# Mutating a minibinder against a DUF779 domain protein

The surface this binder covered was a patch of beta strands bordered by loops, on a DUF779 domain-containing protein from Actinomycetes. The strands presented aromatic and aliphatic side chains mixed with acidic ones, while the loops added a cluster of cysteines and more charge.

Target sequence: MTRSLPADVLDVLDTVLRRDNPVHRALRRQVPHLKICNRCACGCGTAFFELDTTAVERVASAGSRTVVAADAQLYTDEGECVGEVLVFTHDGYLSWLEVCSLSDEVEVTLSAARRWLQSNMDADN

The starting design was a 90-residue minibinder that laid two helices across this patch.

Starting sequence: MRTIEMDGFRVDYEVDGDIIYLYIYDEDGEQVLYSEIYVEGGVEEEELSDSPVLAMALFNVNHAIRKVKNKELRERLKSVFMQLKRAFDQ

Modelled complex:
Amino acid sequence: MTRSLPADVLDVLDTVLRRDNPVHRALRRQVPHLKICNRCACGCGTAFFELDTTAVERVASAGSRTVVAADAQLYTDEGECVGEVLVFTHDGYLSWLEVCSLSDEVEVTLSAARRWLQSNMDADN
Amino acid sequence: MRTIEMDGFRVDYEVDGDIIYLYIYDEDGEQVLYSEIYVEGGVEEEELSDSPVLAMALFNVNHAIRKVKNKELRERLKSVFMQLKRAFDQ
């Protein structure tokens, strides 16, 4: 068996791809087949994927191009938007998860995004 | 050299062997980013469509925002980031 994804990557993907629509359902089926082929050297947590395209079907509605298939804005506990995460597909397959920062004061990493996204979901309950 | 002209920014790029040379200009026409992107195995310029190029631009702008110390340049990069992100909303 291949190694499982790092927890920060897996948890953020599960959160961002959680909608009950055909695109998110198809992408969620790809997640168990993902492997990390690289991470951004800056330490932000951006992760690049590879997968066996014979093991799972592409998402037809994403087309044969590079697109942002899902995203989520990142809010601190105080409600300030400090960045976002973007889920990219290429040719209908998950390709990378990018962590974007728009804050000069708050360090925006995938680990922080994981916490913020989870905190916001817990508050909804 | 090829050009992707967008509302609020411009991306110029050229492929030479395994390297994509990427130039990004803001709405005032100022160059805010230059990057050299290595593509293992090479790529033909004719095979690059706009969406992968814009995705590379977004990634490099995002990375530059985290690293650039000059506040004015960082604000210009943030503005370009917002316009680049809108390109993917369609």

Every structure and every effect on binding described here was computed, not measured. Each variant was made from the best design so far, called the parent, and compared with it.

Variant 1. D50F replaced binder Asp50, a first-helix residue with no steady contact on the target. With this mutation applied, predicted binding went down sharply. The binder could no longer be placed reliably. Lost contacts did not explain the result, though an aspartate near the start of a helix may have helped stabilize the binder itself.

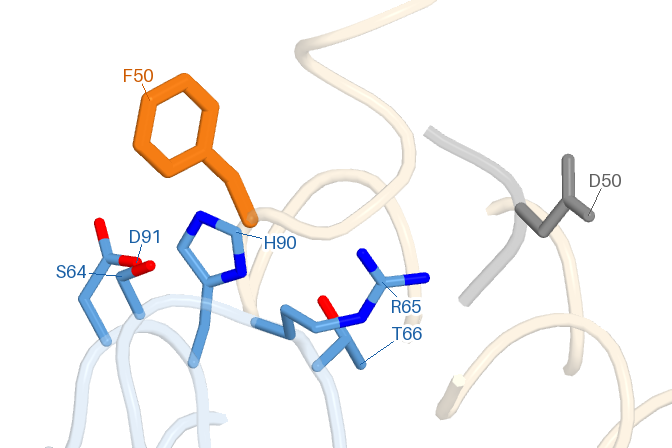
D50F overlaid on the parent's pose, with the old side chain gray, the new one orange, and target residues including Arg65, Thr66 and His90 blue. Each close-up shows one of several predicted models, with close polar atoms joined by dashes; only those that persist from model to model count as bonds in the text.

Variant 2. D89L changed binder Asp89, which sat in the tail after the second helix and had no regular target partner. In the prediction, this variant looked like a far worse binder than the parent. No dependable bound arrangement emerged, and the contacts offered no explanation. Leucine may have been a poor fit for a position facing water.

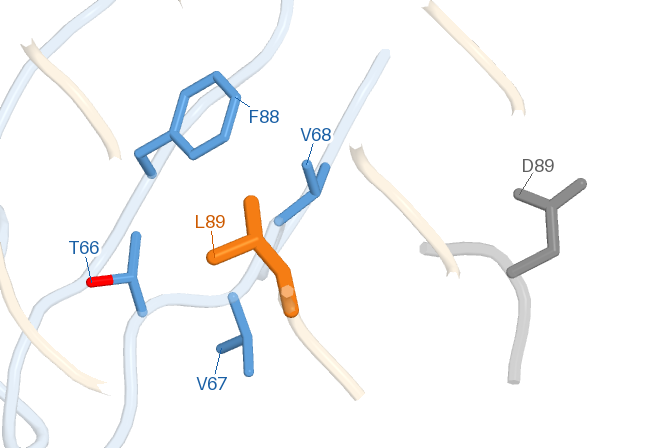
D89L overlaid on the parent's pose, near target Val67, Val68 and Phe88.

Variant 3. R66E reversed the charge of binder Arg66, which reached from the first helix to lie against target Cys44 and Ser101 and hydrogen-bond to the backbone of Val99 and Val108. Versus the parent, R66E was predicted to bind far worse. Its position on the target became uncertain. Arginine can donate hydrogen bonds to backbone carbonyls and glutamate cannot, which probably contributed.

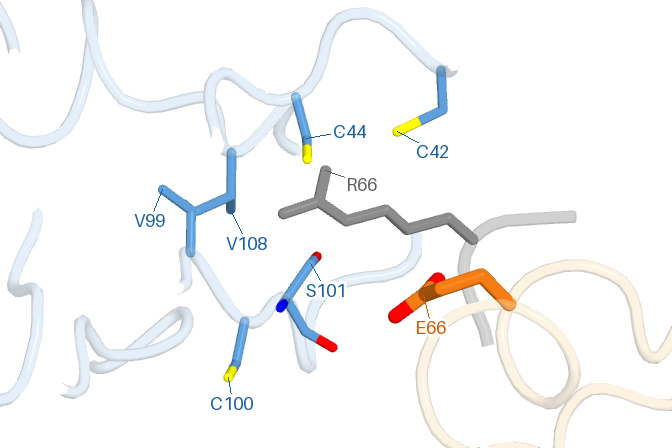
R66E superimposed on the parent's pose, with target Cys44, Val99, Ser101 and Val108.

Variant 4. R66N put a neutral amide in place of the same arginine and its bonds to target Val99 and Val108. This variant was expected to bind much less avidly than the parent, and it had no trustworthy bound structure. Asparagine can donate hydrogen bonds, but it was presumably too short to span these backbone groups, and it lacked the positive charge.

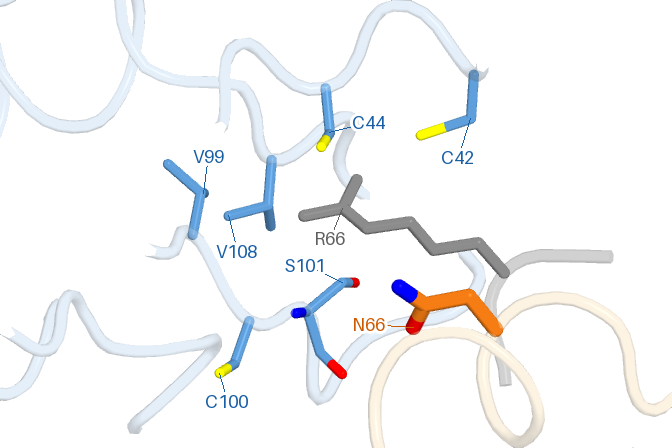
R66N beside target Cys44, Val99, Ser101 and Val108.

Variant 5. R66L/K85R made the backbone-bonding Arg66 hydrophobic and also changed binder Lys85, which formed a salt bridge from the second helix to target Glu84. Once the pair was introduced, the modelled interaction weakened greatly, leaving no clear binding mode. The earlier results made the loss of Arg66 a plausible cause, but the two mutations were not tested separately.

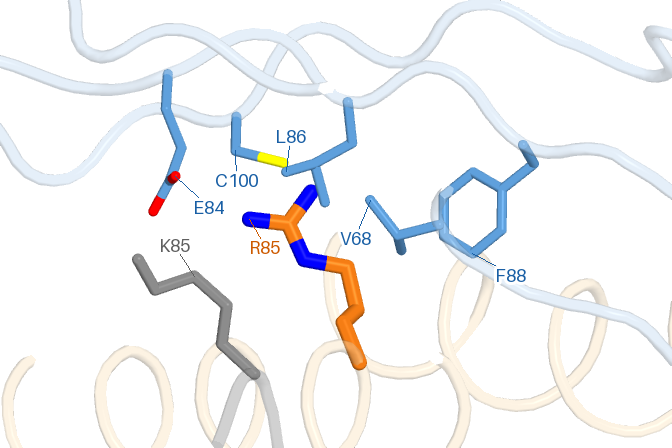
K85R from the double mutant, overlaid on the parent's pose near target Glu84 and Leu86.

Variant 6. P52E replaced binder Pro52, which rested against target Thr66 near the start of the first helix. When it was applied, predicted binding went up substantially. Glu52 formed a salt bridge with target Arg65 and leaned on His90, while binder Ser51 gained a hydrogen bond to the Arg65 backbone. Pairing an acid with this basic edge probably secured the end of the helix. The P52E design became the parent.

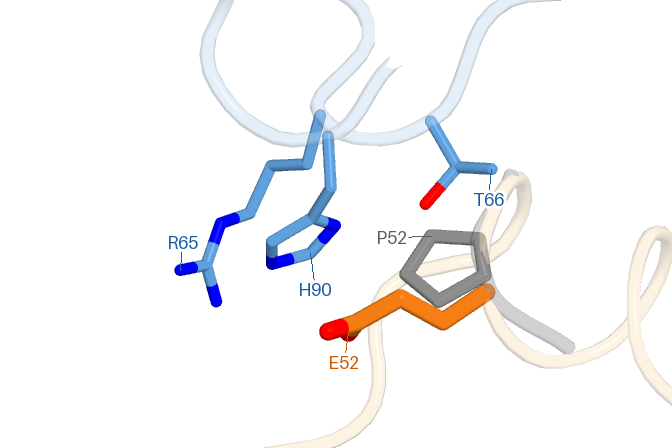
P52E with target Arg65, Thr66 and His90.

Variant 7. E52N exchanged the binder's new glutamate, partner of target Arg65 and His90, for a shorter, neutral residue. The E52N variant looked like a worse binder than the parent in the calculation. Asn52 hydrogen-bonded to target Thr66 but made no salt bridge, suggesting that a polar contact alone could not stand in for the charge.

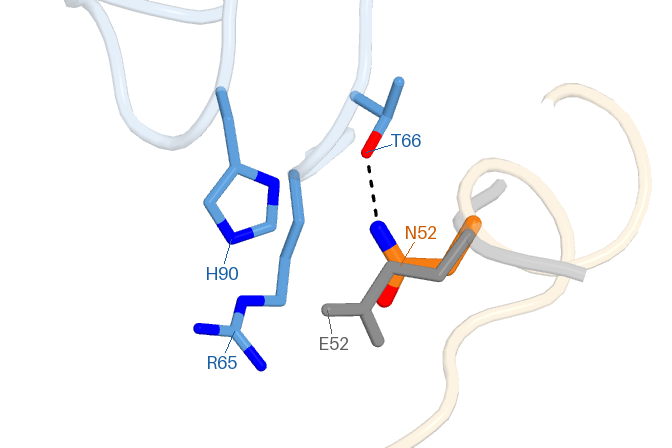
E52N beside target Arg65, Thr66 and His90.

Variant 8. R74K swapped one base for another at binder Arg74, a second-helix residue salt-bridged to target Asp104. Compared with the parent, it was computed to bind worse. Lys74 kept the bridge and lay against Asp104, but the distant binder Ser51 lost its bond to the backbone of target Arg65. The local contacts did not explain the decline; the shorter side chain may have shifted how the binder sat.

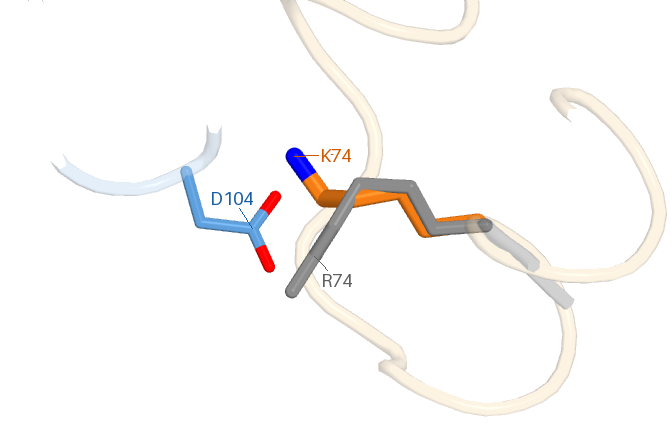
R74K next to target Asp104.

Variant 9. F88Y added a hydroxyl to binder Phe88, which nestled against target Val68 and the target's own Phe88 at the end of the second helix. The variant was predicted to bind far less avidly than the parent. Its placement was too uncertain to read contacts from. A likely reason was that this greasy patch offered the hydroxyl neither room nor a partner.

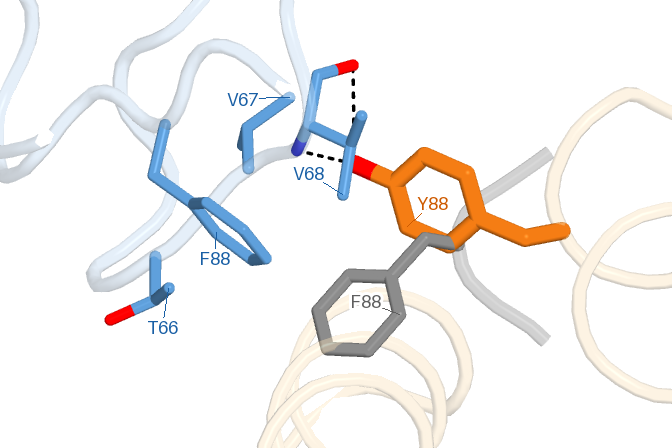
Binder mutation F88Y with target Val68 and Phe88.

Variant 10. A55S added a hydroxyl to binder Ala55, whose methyl group touched target Trp96 from the first helix. With serine introduced, the computed interaction weakened markedly. Ser55 still touched Trp96, so no lost contact accounted for the change. The cost may have come from burying a polar group against the aromatic ring.

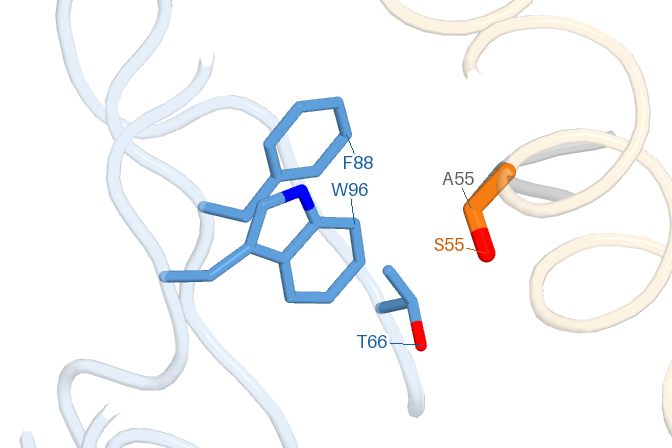
A55S among target Thr66, Phe88 and Trp96.

Variant 11. E52Y/K78D altered both binder helices. Glu52 had paired with target Arg65, while Lys78 had bridged to Asp104, lain along Leu102 and hydrogen-bonded to its backbone. With both mutations applied, predicted binding fell steeply, and no convincing complex formed. Tyrosine removed one charge pair and aspartate probably turned another into a repulsion, but their shares of the loss were unknown.

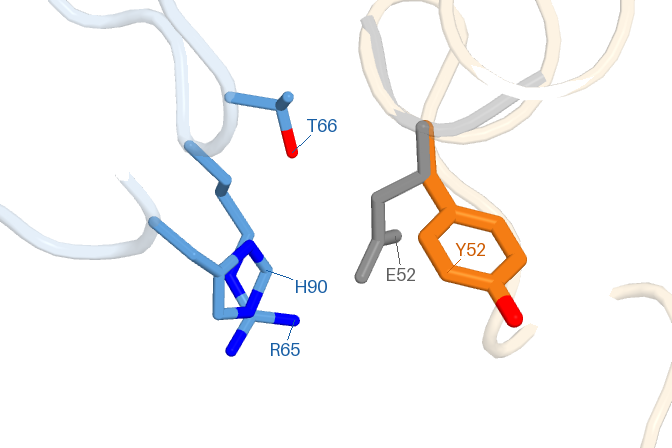
E52Y from the double mutant, laid onto the parent's pose with target Arg65, Thr66 and His90.

Variant 12. K85Q neutralized binder Lys85, which in this parent formed salt bridges with target Asp71 and Glu84 and touched Leu86. As modelled, the variant looked like a much poorer binder than the parent. It had no well-defined position on the target, suggesting that this pair of acids needed a positive partner.

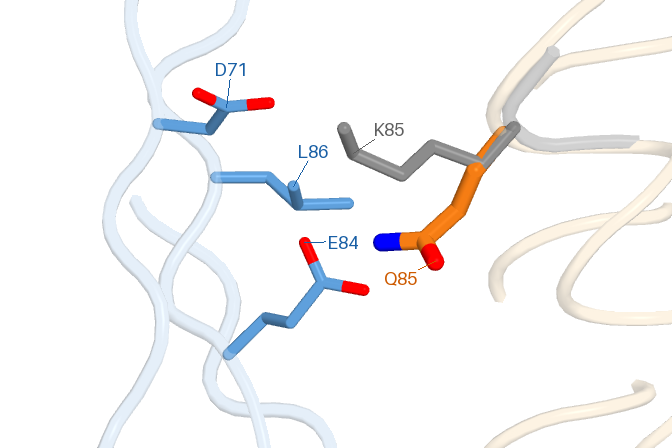
K85Q overlaid on the parent's pose, with target Asp71, Glu84 and Leu86.

Variant 13. F59V/F88D replaced two binder rings: Phe59, which pressed on target Phe48 and Glu98 from the first helix, and Phe88, which covered target Val68 and Phe88. Against the parent, the double mutant was predicted to bind far worse. Its contacts could not be assigned. Valine may have left a gap, and aspartate may have put a charge on a nonpolar surface; either could have been enough.

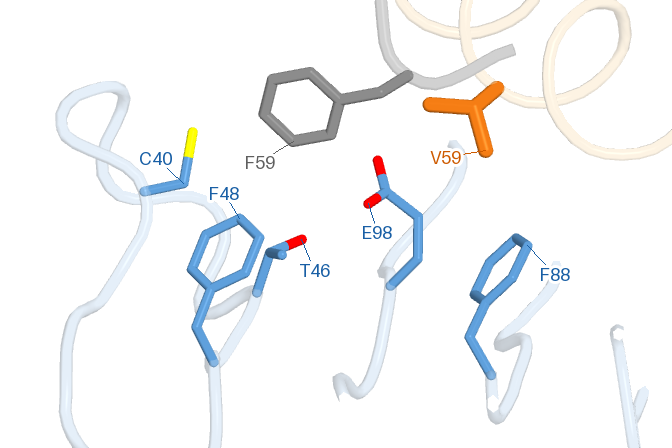
F59V from the double mutant, with target residues including Phe48 and Glu98.

Variant 14. S51T/K78N changed binder Ser51, which hydrogen-bonded to the backbone of target Arg65 and Thr66, together with Lys78, the partner of target Leu102 and Asp104. The variant was expected to bind much less avidly than the parent, and its orientation was unresolved. Threonine's extra methyl may have crowded the backbone, while asparagine lacked lysine's reach and charge. Neither effect was isolated.

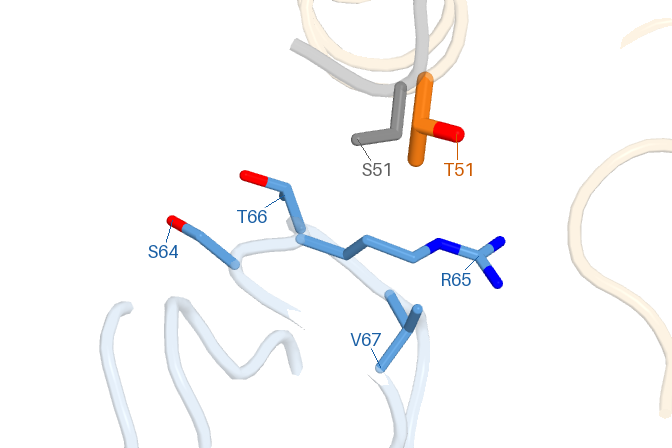
S51T from the double mutant, beside target Ser64, Arg65, Thr66 and Val67.

Variant 15. S49E/F88L replaced binder Ser49, a loop residue touching target Arg65, and binder Phe88, the ring on target Val68 and Phe88. Once both were introduced, the predicted interaction strengthened. Glu49 lay against Arg65 and hydrogen-bonded to its backbone, while the backbone of Leu88 bonded to that of Val68. Another acid may have suited the basic edge, and the smaller but still hydrophobic leucine may have let the chains draw closer. Neither mutation could be credited alone, and both joined P52E in the new parent.

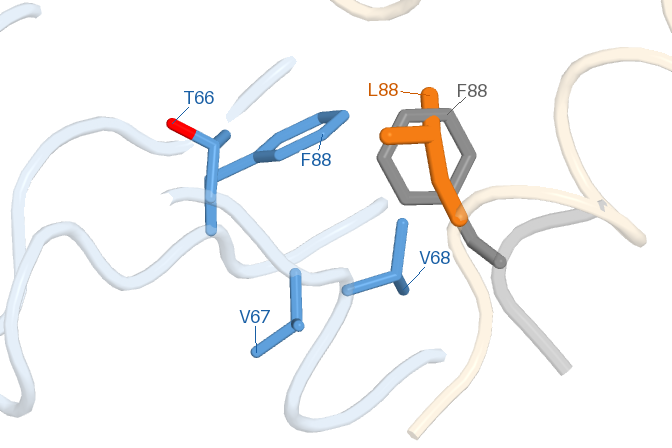
F88L from the double mutant, with target Thr66, Val67, Val68 and Phe88.

Variant 16. R66F put an aromatic ring in place of binder Arg66, which still touched target Ser101 and bonded to the backbone of Val99 and Val108. The prediction made it look like a worse binder than the parent. Phe66 settled against target Val106 and Glu107, and binder Ser51 lost its bond to the target Arg65 backbone. The new packing apparently did not repay the missing hydrogen bonds.

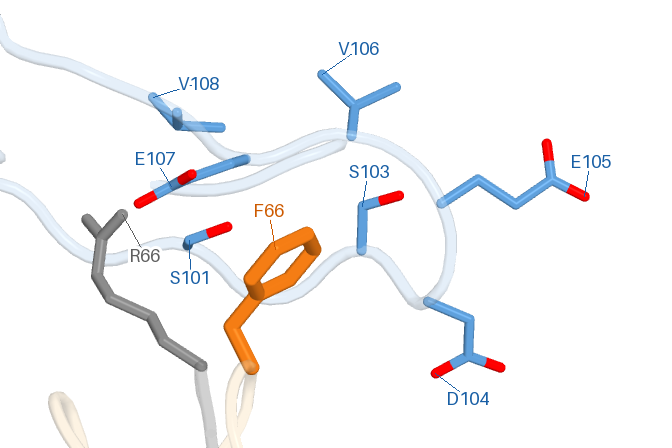
R66F with target Ser101, Val106, Glu107 and Val108.

Variant 17. E52D shortened binder Glu52, which was salt-bridged to target Arg65 and touched His90. Versus the parent, it was computed to bind about equally well. Asp52 kept the bridge and traded the His90 contact for a hydrogen bond to target Thr66, while binder Glu49 gained its own bridge to Arg65. Charge seemed to matter more here than length. The parent kept Glu52.

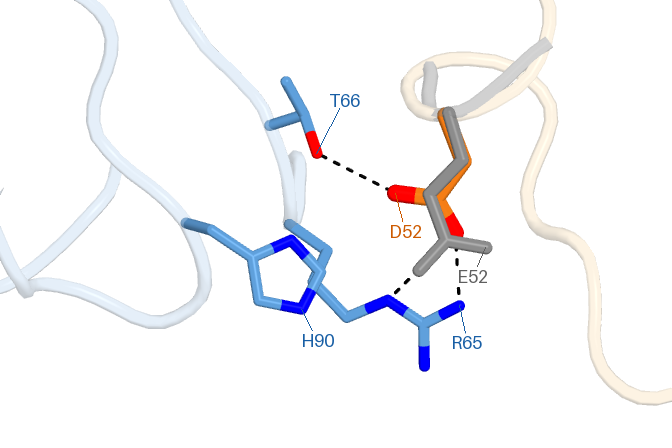
E52D near target Arg65, Thr66 and His90.

Variant 18. N62W replaced binder Asn62, a first-helix residue that sat on target Cys100 and hydrogen-bonded to Glu98 and the backbone of Val99 and Ser101. This variant was predicted to bind far less avidly than the parent. No reliable complex emerged. Tryptophan was probably too bulky for this central site and could not reproduce the small amide's hydrogen bonds.

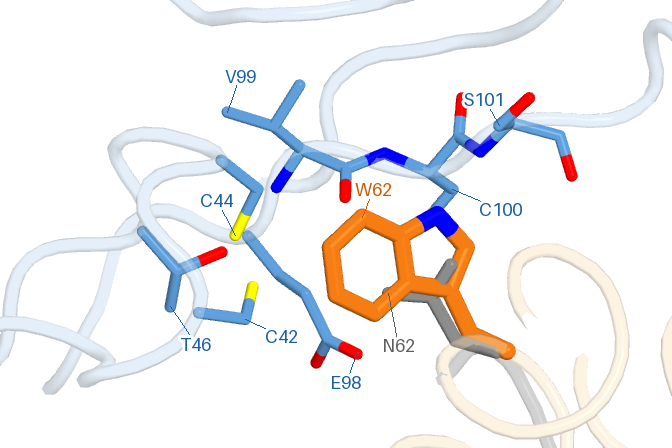
N62W laid onto the parent's pose, with target Glu98, Val99, Cys100 and Ser101.

The best design overall was variant 15, which carried S49E/P52E/F88L. It was predicted to bind far better than the starting design, and its interface was modelled with confidence.

Final sequence: MRTIEMDGFRVDYEVDGDIIYLYIYDEDGEQVLYSEIYVEGGVEEEELEDSEVLAMALFNVNHAIRKVKNKELRERLKSVFMQLKRALDQ

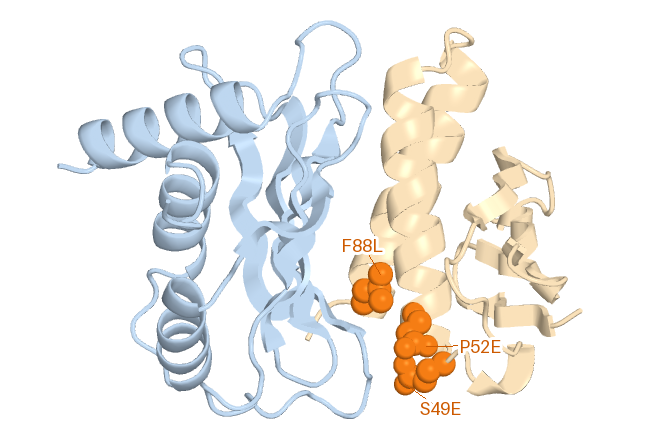
The final complex, with the target pale blue, the binder pale orange and the side chains that differ from the start shown as orange spheres.

Taken together, the predictions favored a binder that matched the charges around this patch. That meant glutamate or aspartate at binder position 52 for target Arg65, Lys85 for target Asp71 and Glu84, and arginine over lysine at position 74 for target Asp104. In the middle, they favored binder Asn62 and Arg66, whose side chains hydrogen-bonded to the target backbone, and the small, nonpolar Ala55 against target Trp96. Binder position 88 did best with a hydrophobic residue, with leucine preferred when accompanied by Glu49. Binder Ser51, Phe59 and Lys78 also carried contacts, though they were changed only in double mutants.

The predictions disfavored removing those charge pairs, adding hydroxyls at binder positions 55 and 88, placing a bulky ring at 62, and every replacement tried for Arg66. They also argued against large hydrophobic residues in place of binder Asp50 and Asp89, even though neither had a steady target contact at the start.